Student: The target is the regulatory protein RecX from Enterobacterales: MTYQELYQYAIFMLSRRDYGAVELQRRLARRIRESDREKETTTEEEHLANVMTQLLESQYLDDNRTVHSFFRSYLNKSYGPLRIRQELRAKGFPSEIIDNVLEETEVDWAELCKEVKEKKFGTQKPKDYKEKAKQIRYLQYRGFTSEYMSALF

The starting antibody Fv, numbered sequentially along each chain, is: VH: QVQLVQSGAEVKKPGASVKVSCKASGYTSDLYFIHWVRQAPGQGLEWMGRIMMFLGRAKYAPRLQDRVTMTRDTSTSTVYMELSSLRSEDTAVYYCARKNIPPGRNNPFAFYWGQGTTVTVSS VL: DVVMTQSPLSLPVTLGQPASISCKSSQSLLSSYGNNRLNWFQQRPGQSPRRLIYKASNRDSGVPDRFSGSGSGTDFTLKISRVEAEDVGVYYCMQDRSVIYTFGQGTRLEIK

Structure prediction before any mutation:
Amino acid sequence: MTYQELYQYAIFMLSRRDYGAVELQRRLARRIRESDREKETTTEEEHLANVMTQLLESQYLDDNRTVHSFFRSYLNKSYGPLRIRQELRAKGFPSEIIDNVLEETEVDWAELCKEVKEKKFGTQKPKDYKEKAKQIRYLQYRGFTSEYMSALF
Amino acid sequence: QVQLVQSGAEVKKPGASVKVSCKASGYTSDLYFIHWVRQAPGQGLEWMGRIMMFLGRAKYAPRLQDRVTMTRDTSTSTVYMELSSLRSEDTAVYYCARKNIPPGRNNPFAFYWGQGTTVTVSS
Amino acid sequence: DVVMTQSPLSLPVTLGQPASISCKSSQSLLSSYGNNRLNWFQQRPGQSPRRLIYKASNRDSGVPDRFSGSGSGTDFTLKISRVEAEDVGVYYCMQDRSVIYTFGQGTRLEIK
Repeated sequence: MTYQELYQYAIFMLSRRDYGAVELQRRLARRIRESDREKETTTEEEHLANVMTQLLESQYLDDNRTVHSFFRSYLNKSYGPLRIRQELRAKGFPSEIIDNVLEETEVDWAELCKEVKEKKFGTQKPKDYKEKAKQIRYLQYRGFTSEYMSALF
Repeated sequence: QVQLVQSGAEVKKPGASVKVSCKASGYTSDLYFIHWVRQAPGQGLEWMGRIMMFLGRAKYAPRLQDRVTMTRDTSTSTVYMELSSLRSEDTAVYYCARKNIPPGRNNPFAFYWGQGTTVTVSS
Repeated sequence: DVVMTQSPLSLPVTLGQPASISCKSSQSLLSSYGNNRLNWFQQRPGQSPRRLIYKASNRDSGVPDRFSGSGSGTDFTLKISRVEAEDVGVYYCMQDRSVIYTFGQGTRLEIK
């Protein structure tokens, strides 16, 4: 693939949704492998690097901006901080950027945990140990730690 | 450039309520907080509470939680702070402030302040 | 609530001389992310407050380099290396470690 073909493919991908830099780079590399029949890999690696540089310089890619879009989406699903970290790492965001968004948005995770529990199970305390364990497992699956559950049970 | 524009000065009787508005402009993300801070004449700053634009959830200072309500209107990017059962000691300048969480490489956590709204409570 | 205690409360300074303001918190301001959640604000006469320092030691954009912050845990310091006339005002520390923010009492800086 030429530089221009790869760049146009990247813009097409970005027109459909947001990508972090690492996620888009992985998709472009996959596109090169799928389209390349007999190509010099050094030339295509240079094209990929140049496309990534251009996208960053033109601000089509900006991990600090894009991480907020993904964070907002996961918060809207009422995910806890461990689940959000897991999802953002799967998208390829650096740990520093993930830590920054988790700390600086200052979400009250204990209050969110309480709301998630009450919506799923109601406001009443669990009847017995088995029900308590079930509710804890659900909240852990949603990404909440025991720190945020202490007042609920 | 982020600007916070507050509603004008108010004069109230004890026992009344006051509702101050704060309009944010120049930033389109709703993933931010508007804080309210007041300052009585000759006194220091007192944090009153905050509201998150995206979720609409508010947190109030414990001393004021029974009298303060914060709401937001996302369509106009406006926050309202209502303080009820006013007393003479509520006479103060009321500030809104925004903690900015912008994308990019410069000053990602700037803190912007409104111009202040003077509320005078007198009998 | 996290109690923030400033000293001194009044600070007369000669132009061109250094100034130092202390802030102590009743609890550690160190977050689980390794950041000291301490801010410094300046309020010039008749103006809204302005943040100078965030995360204990980081200057906000447009803040002169004569302002510096230091400290960790419960003990923090704001320093002005050479006081200028425009530095007159009240300086507040504020913690954002808790969801409930609290300010120090303020330190009034005056030129003597």

How does it sit?

Tutor: Its loops surround the target's acidic E103, E104 and E106, while the heavy chain also reaches the helix bearing target H68, R72 and L75. All structures and binding changes here come from computation, not measurement.

Student: Light-chain Y33 rests against target D99, L102 and E103. I claim Y33→N binds better than the starting design, our incumbent. Agree or disagree?

Tutor: Disagree; it is predicted to bind worse. No reliable pose emerges, so blaming the missing ring is only an inference.

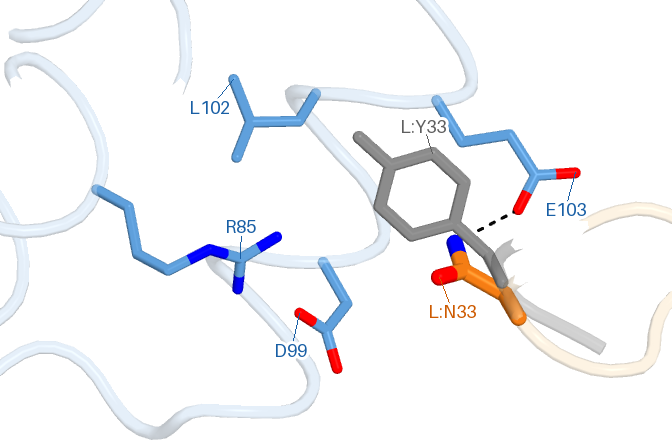
Light-chain Y33→N, old side chain gray and new orange, with target R85, D99, L102 and E103 in blue. Only one of the repeated predictions is pictured each time, with dashes for its possible hydrogen bonds; a bond that most other predictions lack is treated as absent in the text.

Student: Light-chain Y101 hydrogen-bonds to target E106. Assuming Y101→H, is binding predicted to drop?

Tutor: No, it is predicted to stay about level, so the incumbent stands. Histidine keeps that hydrogen bond, which may suffice, and heavy-chain F33 picks up target T105.

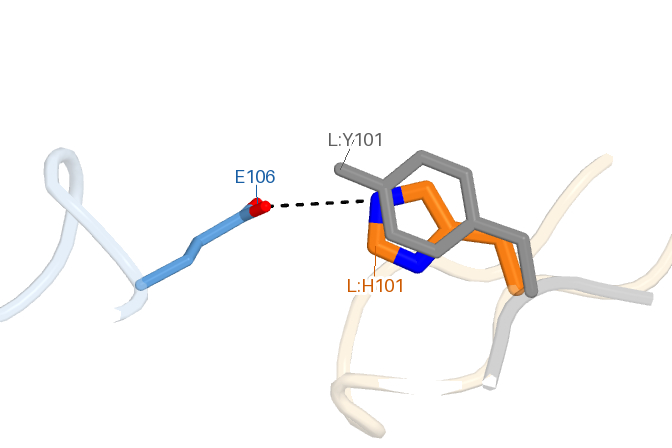
Light-chain Y101→H beside target E106.

Student: Tell me what light-chain Y33→Q, replacing the ring against target D99, L102 and E103, does to affinity.

Tutor: It lowers predicted affinity sharply. The pose is too uncertain to read, but neither amide seems to substitute for tyrosine's broad face.

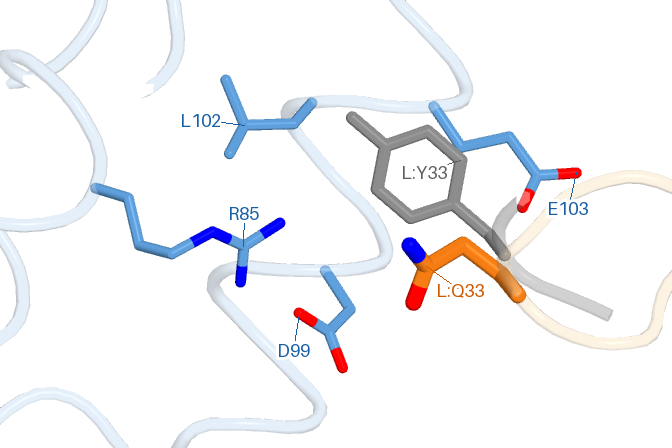
Light-chain Y33→Q with target R85, D99, L102 and E103.

Student: Light-chain V99 only grazes target D108. Does V99→L disrupt association?

Tutor: No, predicted association is much stronger, and this becomes the incumbent. Leucine lies against target E106 and D108, light-chain Y101 adds packing against E106, and heavy-chain F33 meets target T105. The longer side chain probably fills space that valine cannot reach.

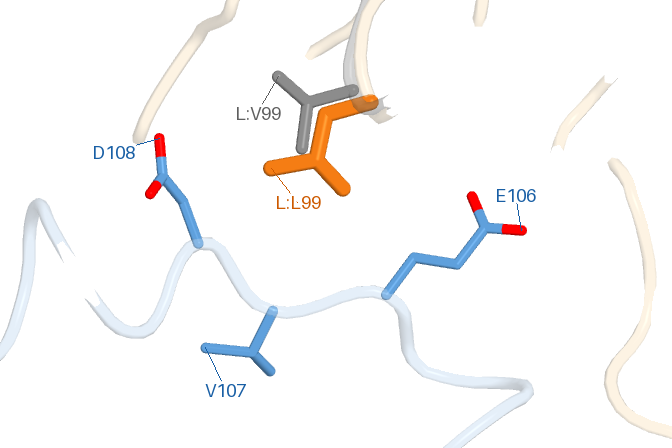
Light-chain V99→L with target E106, V107 and D108.

Student: Light-chain Y33 still touches target D99, L102 and E103. Would you agree that Y33→K beats this incumbent?

Tutor: No, its computed binding is worse. Lysine touches both acids but forms no salt bridge and misses L102, while light-chain R37 stops packing against target E103. Positive charge apparently cannot make up for the ring.

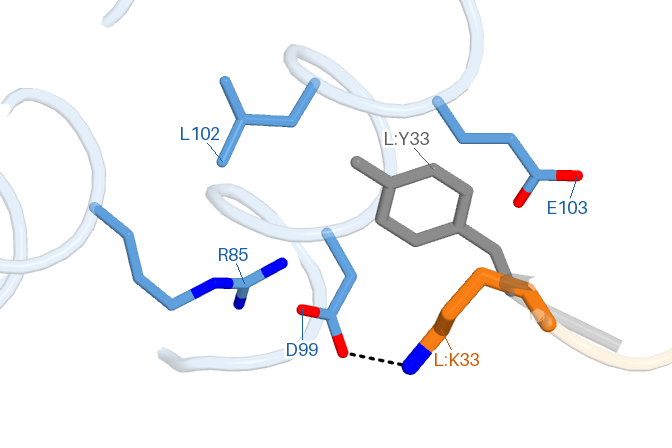
Light-chain Y33→K with target R85, D99, L102 and E103.

Student: Heavy-chain F54 leans on target R72, L75 and N76. If the next step is F54→L, should binding fall?

Tutor: No, the prediction is about level, and phenylalanine stays. Leucine retains only the R72 contact, suggesting that the other two contribute little.

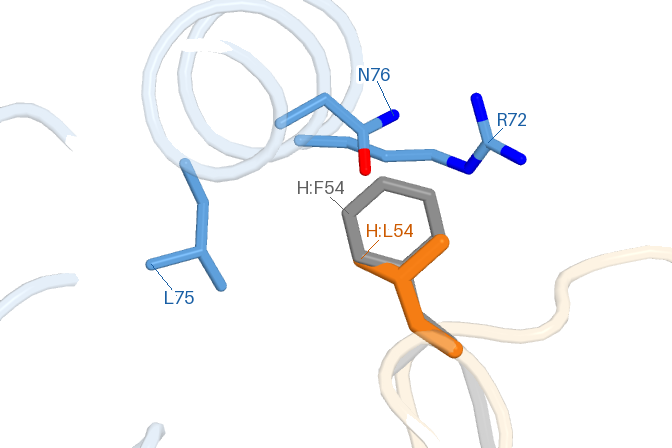
Heavy-chain F54→L with target R72, L75 and N76.

Student: Light-chain N35 touches target E103 and hydrogen-bonds to it. What does N35→K do to affinity?

Tutor: It lowers the modelled affinity. Lysine still touches E103, but the hydrogen bond goes, as does light-chain R37's packing there. The short amide probably fits this crowded spot better.

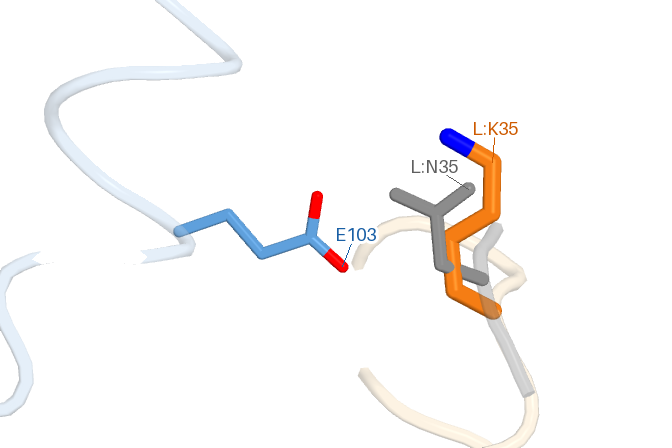
Light-chain N35→K beside target E103.

Student: Heavy-chain G104 just brushes target N64. Does G104→P disturb association?

Tutor: No, predicted association is essentially unaffected, so glycine stays. Proline meets target E96, I97 and N100, and the contacts don't explain why that brings no gain.

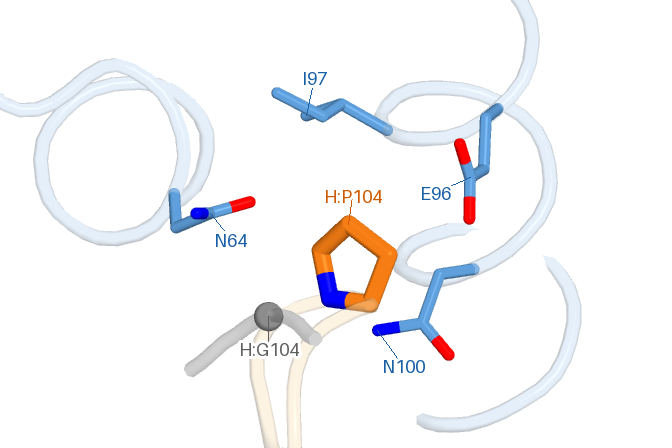
Heavy-chain G104→P with target N64, E96, I97 and N100.

Student: Light-chain R37 lies against target E103 and forms salt bridges with E103, E104 and E106. My claim is that R37→N improves on the incumbent. Agreed?

Tutor: No, predicted binding is far worse. There is no trustworthy pose, but a short, neutral side chain presumably leaves those acids without a shared partner.

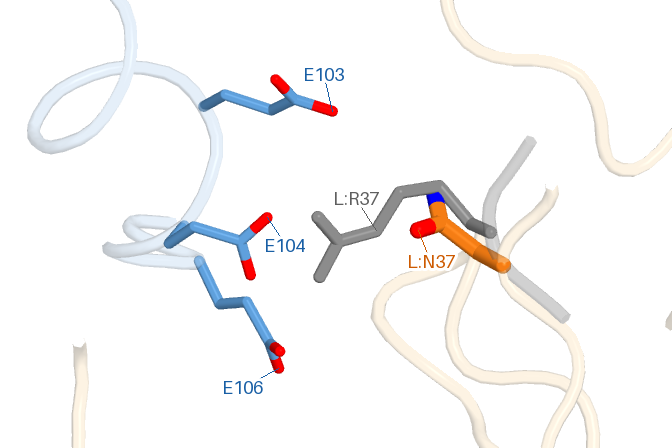
Light-chain R37→N with target E103, E104 and E106.

Student: Suppose light-chain R37→I replaces that same bridging arginine. Is binding expected to drop?

Tutor: Yes, it is predicted to drop steeply, again without a dependable pose. With polar and hydrophobic replacements both losing, arginine's charge and reach are probably what matter.

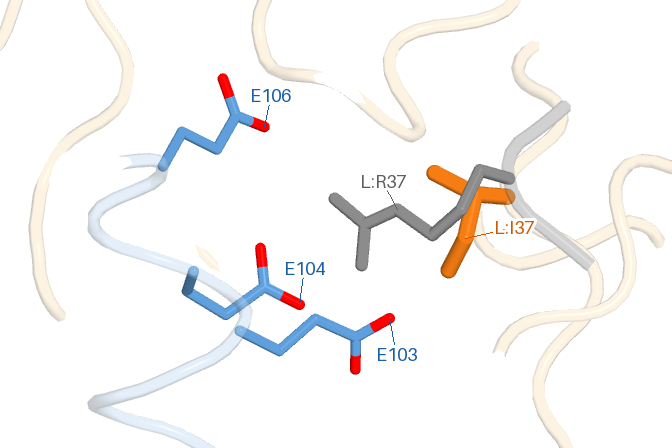
Light-chain R37→I, laid onto the earlier design's pose, with target E103, E104 and E106.

Student: Back at the tyrosine against target D99, L102 and E103, how does light-chain Y33→E affect affinity?

Tutor: Computed affinity falls. Glutamate misses L102 and puts negative charge against D99 and E103, while light-chain R37 loses its packing on E103. Repulsion may contribute, but neutral and positive replacements lose too, pointing to the missing ring as the common cause.

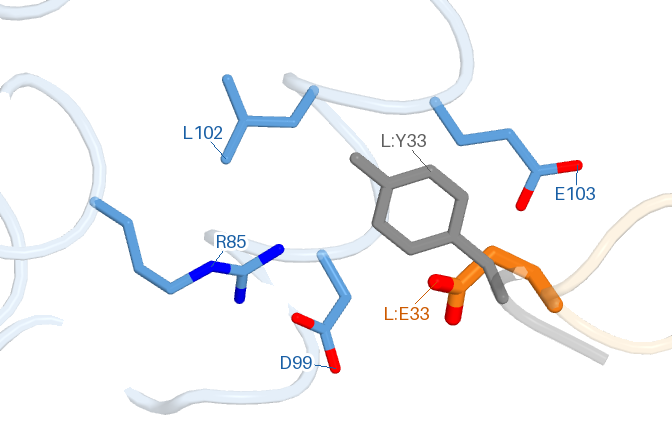
Light-chain Y33→E with target R85, D99, L102 and E103.

Student: Light-chain S32 has no lasting contact with the target. Does S32→R disrupt association?

Tutor: No, it is predicted to promote association, and it joins light-chain L99 in the incumbent. Arginine reaches target E147, forming a salt bridge that plausibly outweighs the lost contact between heavy-chain P102 and target E104.

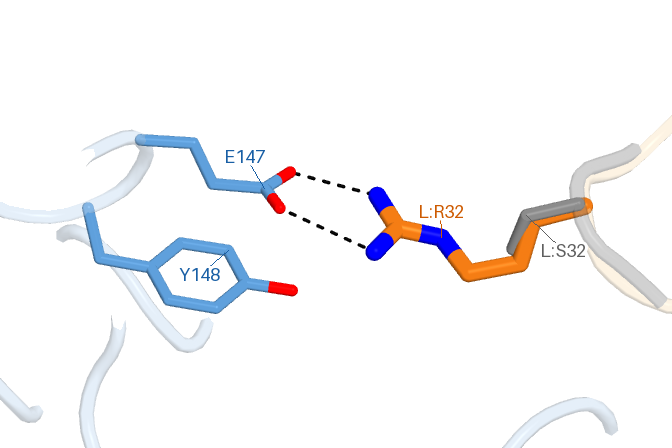
Light-chain S32→R with target E147 and Y148.

Student: Take heavy-chain F54, against target R72, L75 and N76. I claim F54→D makes a better binder. Agree or disagree?

Tutor: Disagree; the prediction is about equal, so the incumbent holds. Aspartate touches R72 and forms a salt bridge with it, while heavy-chain D30 loses its own R72 bridge and touches target H68. That looks like trading one bridge for another.

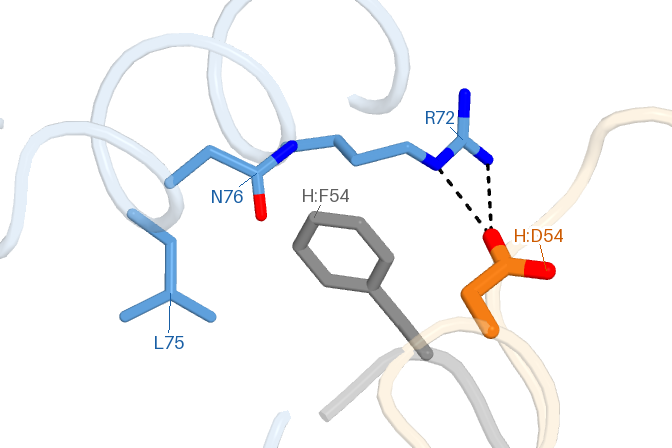
Heavy-chain F54→D with target R72, L75 and N76.

Student: Heavy-chain P103 makes no consistent target contact in the incumbent. With P103→E, would binding drop?

Tutor: No, it is predicted to rise, and the replacement is kept. Glutamate settles against target R65 and H68, though without a salt bridge. Heavy-chain M52 gains target V107, and heavy-chain R57 bridges to target E111. Heavy-chain F54 leaves target R72 and N76 for T105, and heavy-chain I101 leaves target H68. The gain may reflect an acid suiting this basic patch, the wider rearrangement, or both.

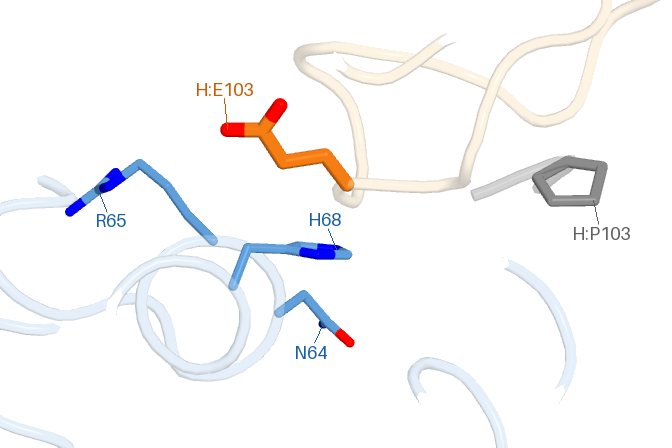
Heavy-chain P103→E, with the earlier binder laid onto the variant's pose, beside target N64, R65 and H68.

Student: Which design comes out best overall?

Tutor: The one combining light-chain V99→L + light-chain S32→R + heavy-chain P103→E. It has a confidently modelled interface and is predicted to bind far better than the start: VH: QVQLVQSGAEVKKPGASVKVSCKASGYTSDLYFIHWVRQAPGQGLEWMGRIMMFLGRAKYAPRLQDRVTMTRDTSTSTVYMELSSLRSEDTAVYYCARKNIPEGRNNPFAFYWGQGTTVTVSS VL: DVVMTQSPLSLPVTLGQPASISCKSSQSLLSRYGNNRLNWFQQRPGQSPRRLIYKASNRDSGVPDRFSGSGSGTDFTLKISRVEAEDVGVYYCMQDRSLIYTFGQGTRLEIK

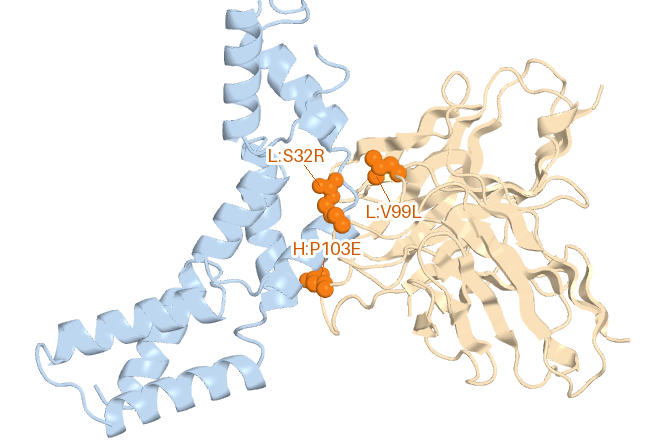
The whole final complex, target pale blue and binder pale orange, with side chains that differ from the start as orange spheres.

Student: So what does this target want from a binder?

Tutor: The predictions favor well-placed partners around target E103, E104 and E106: a long cation at light-chain 37, an aromatic ring at light-chain 33 and a short hydrogen-bonding amide at light-chain 35. Around that core, they favor leucine at light-chain 99, arginine at light-chain 32 and glutamate at heavy-chain 103. Heavy-chain 54 and 104 and light-chain 101 tolerate the replacements tried.

They argue against removing the central arginine or ring, and against swapping a well-fitted side chain for lysine merely because the target is acidic. Here, added charge helps predicted binding where it gives an unengaged position a partner.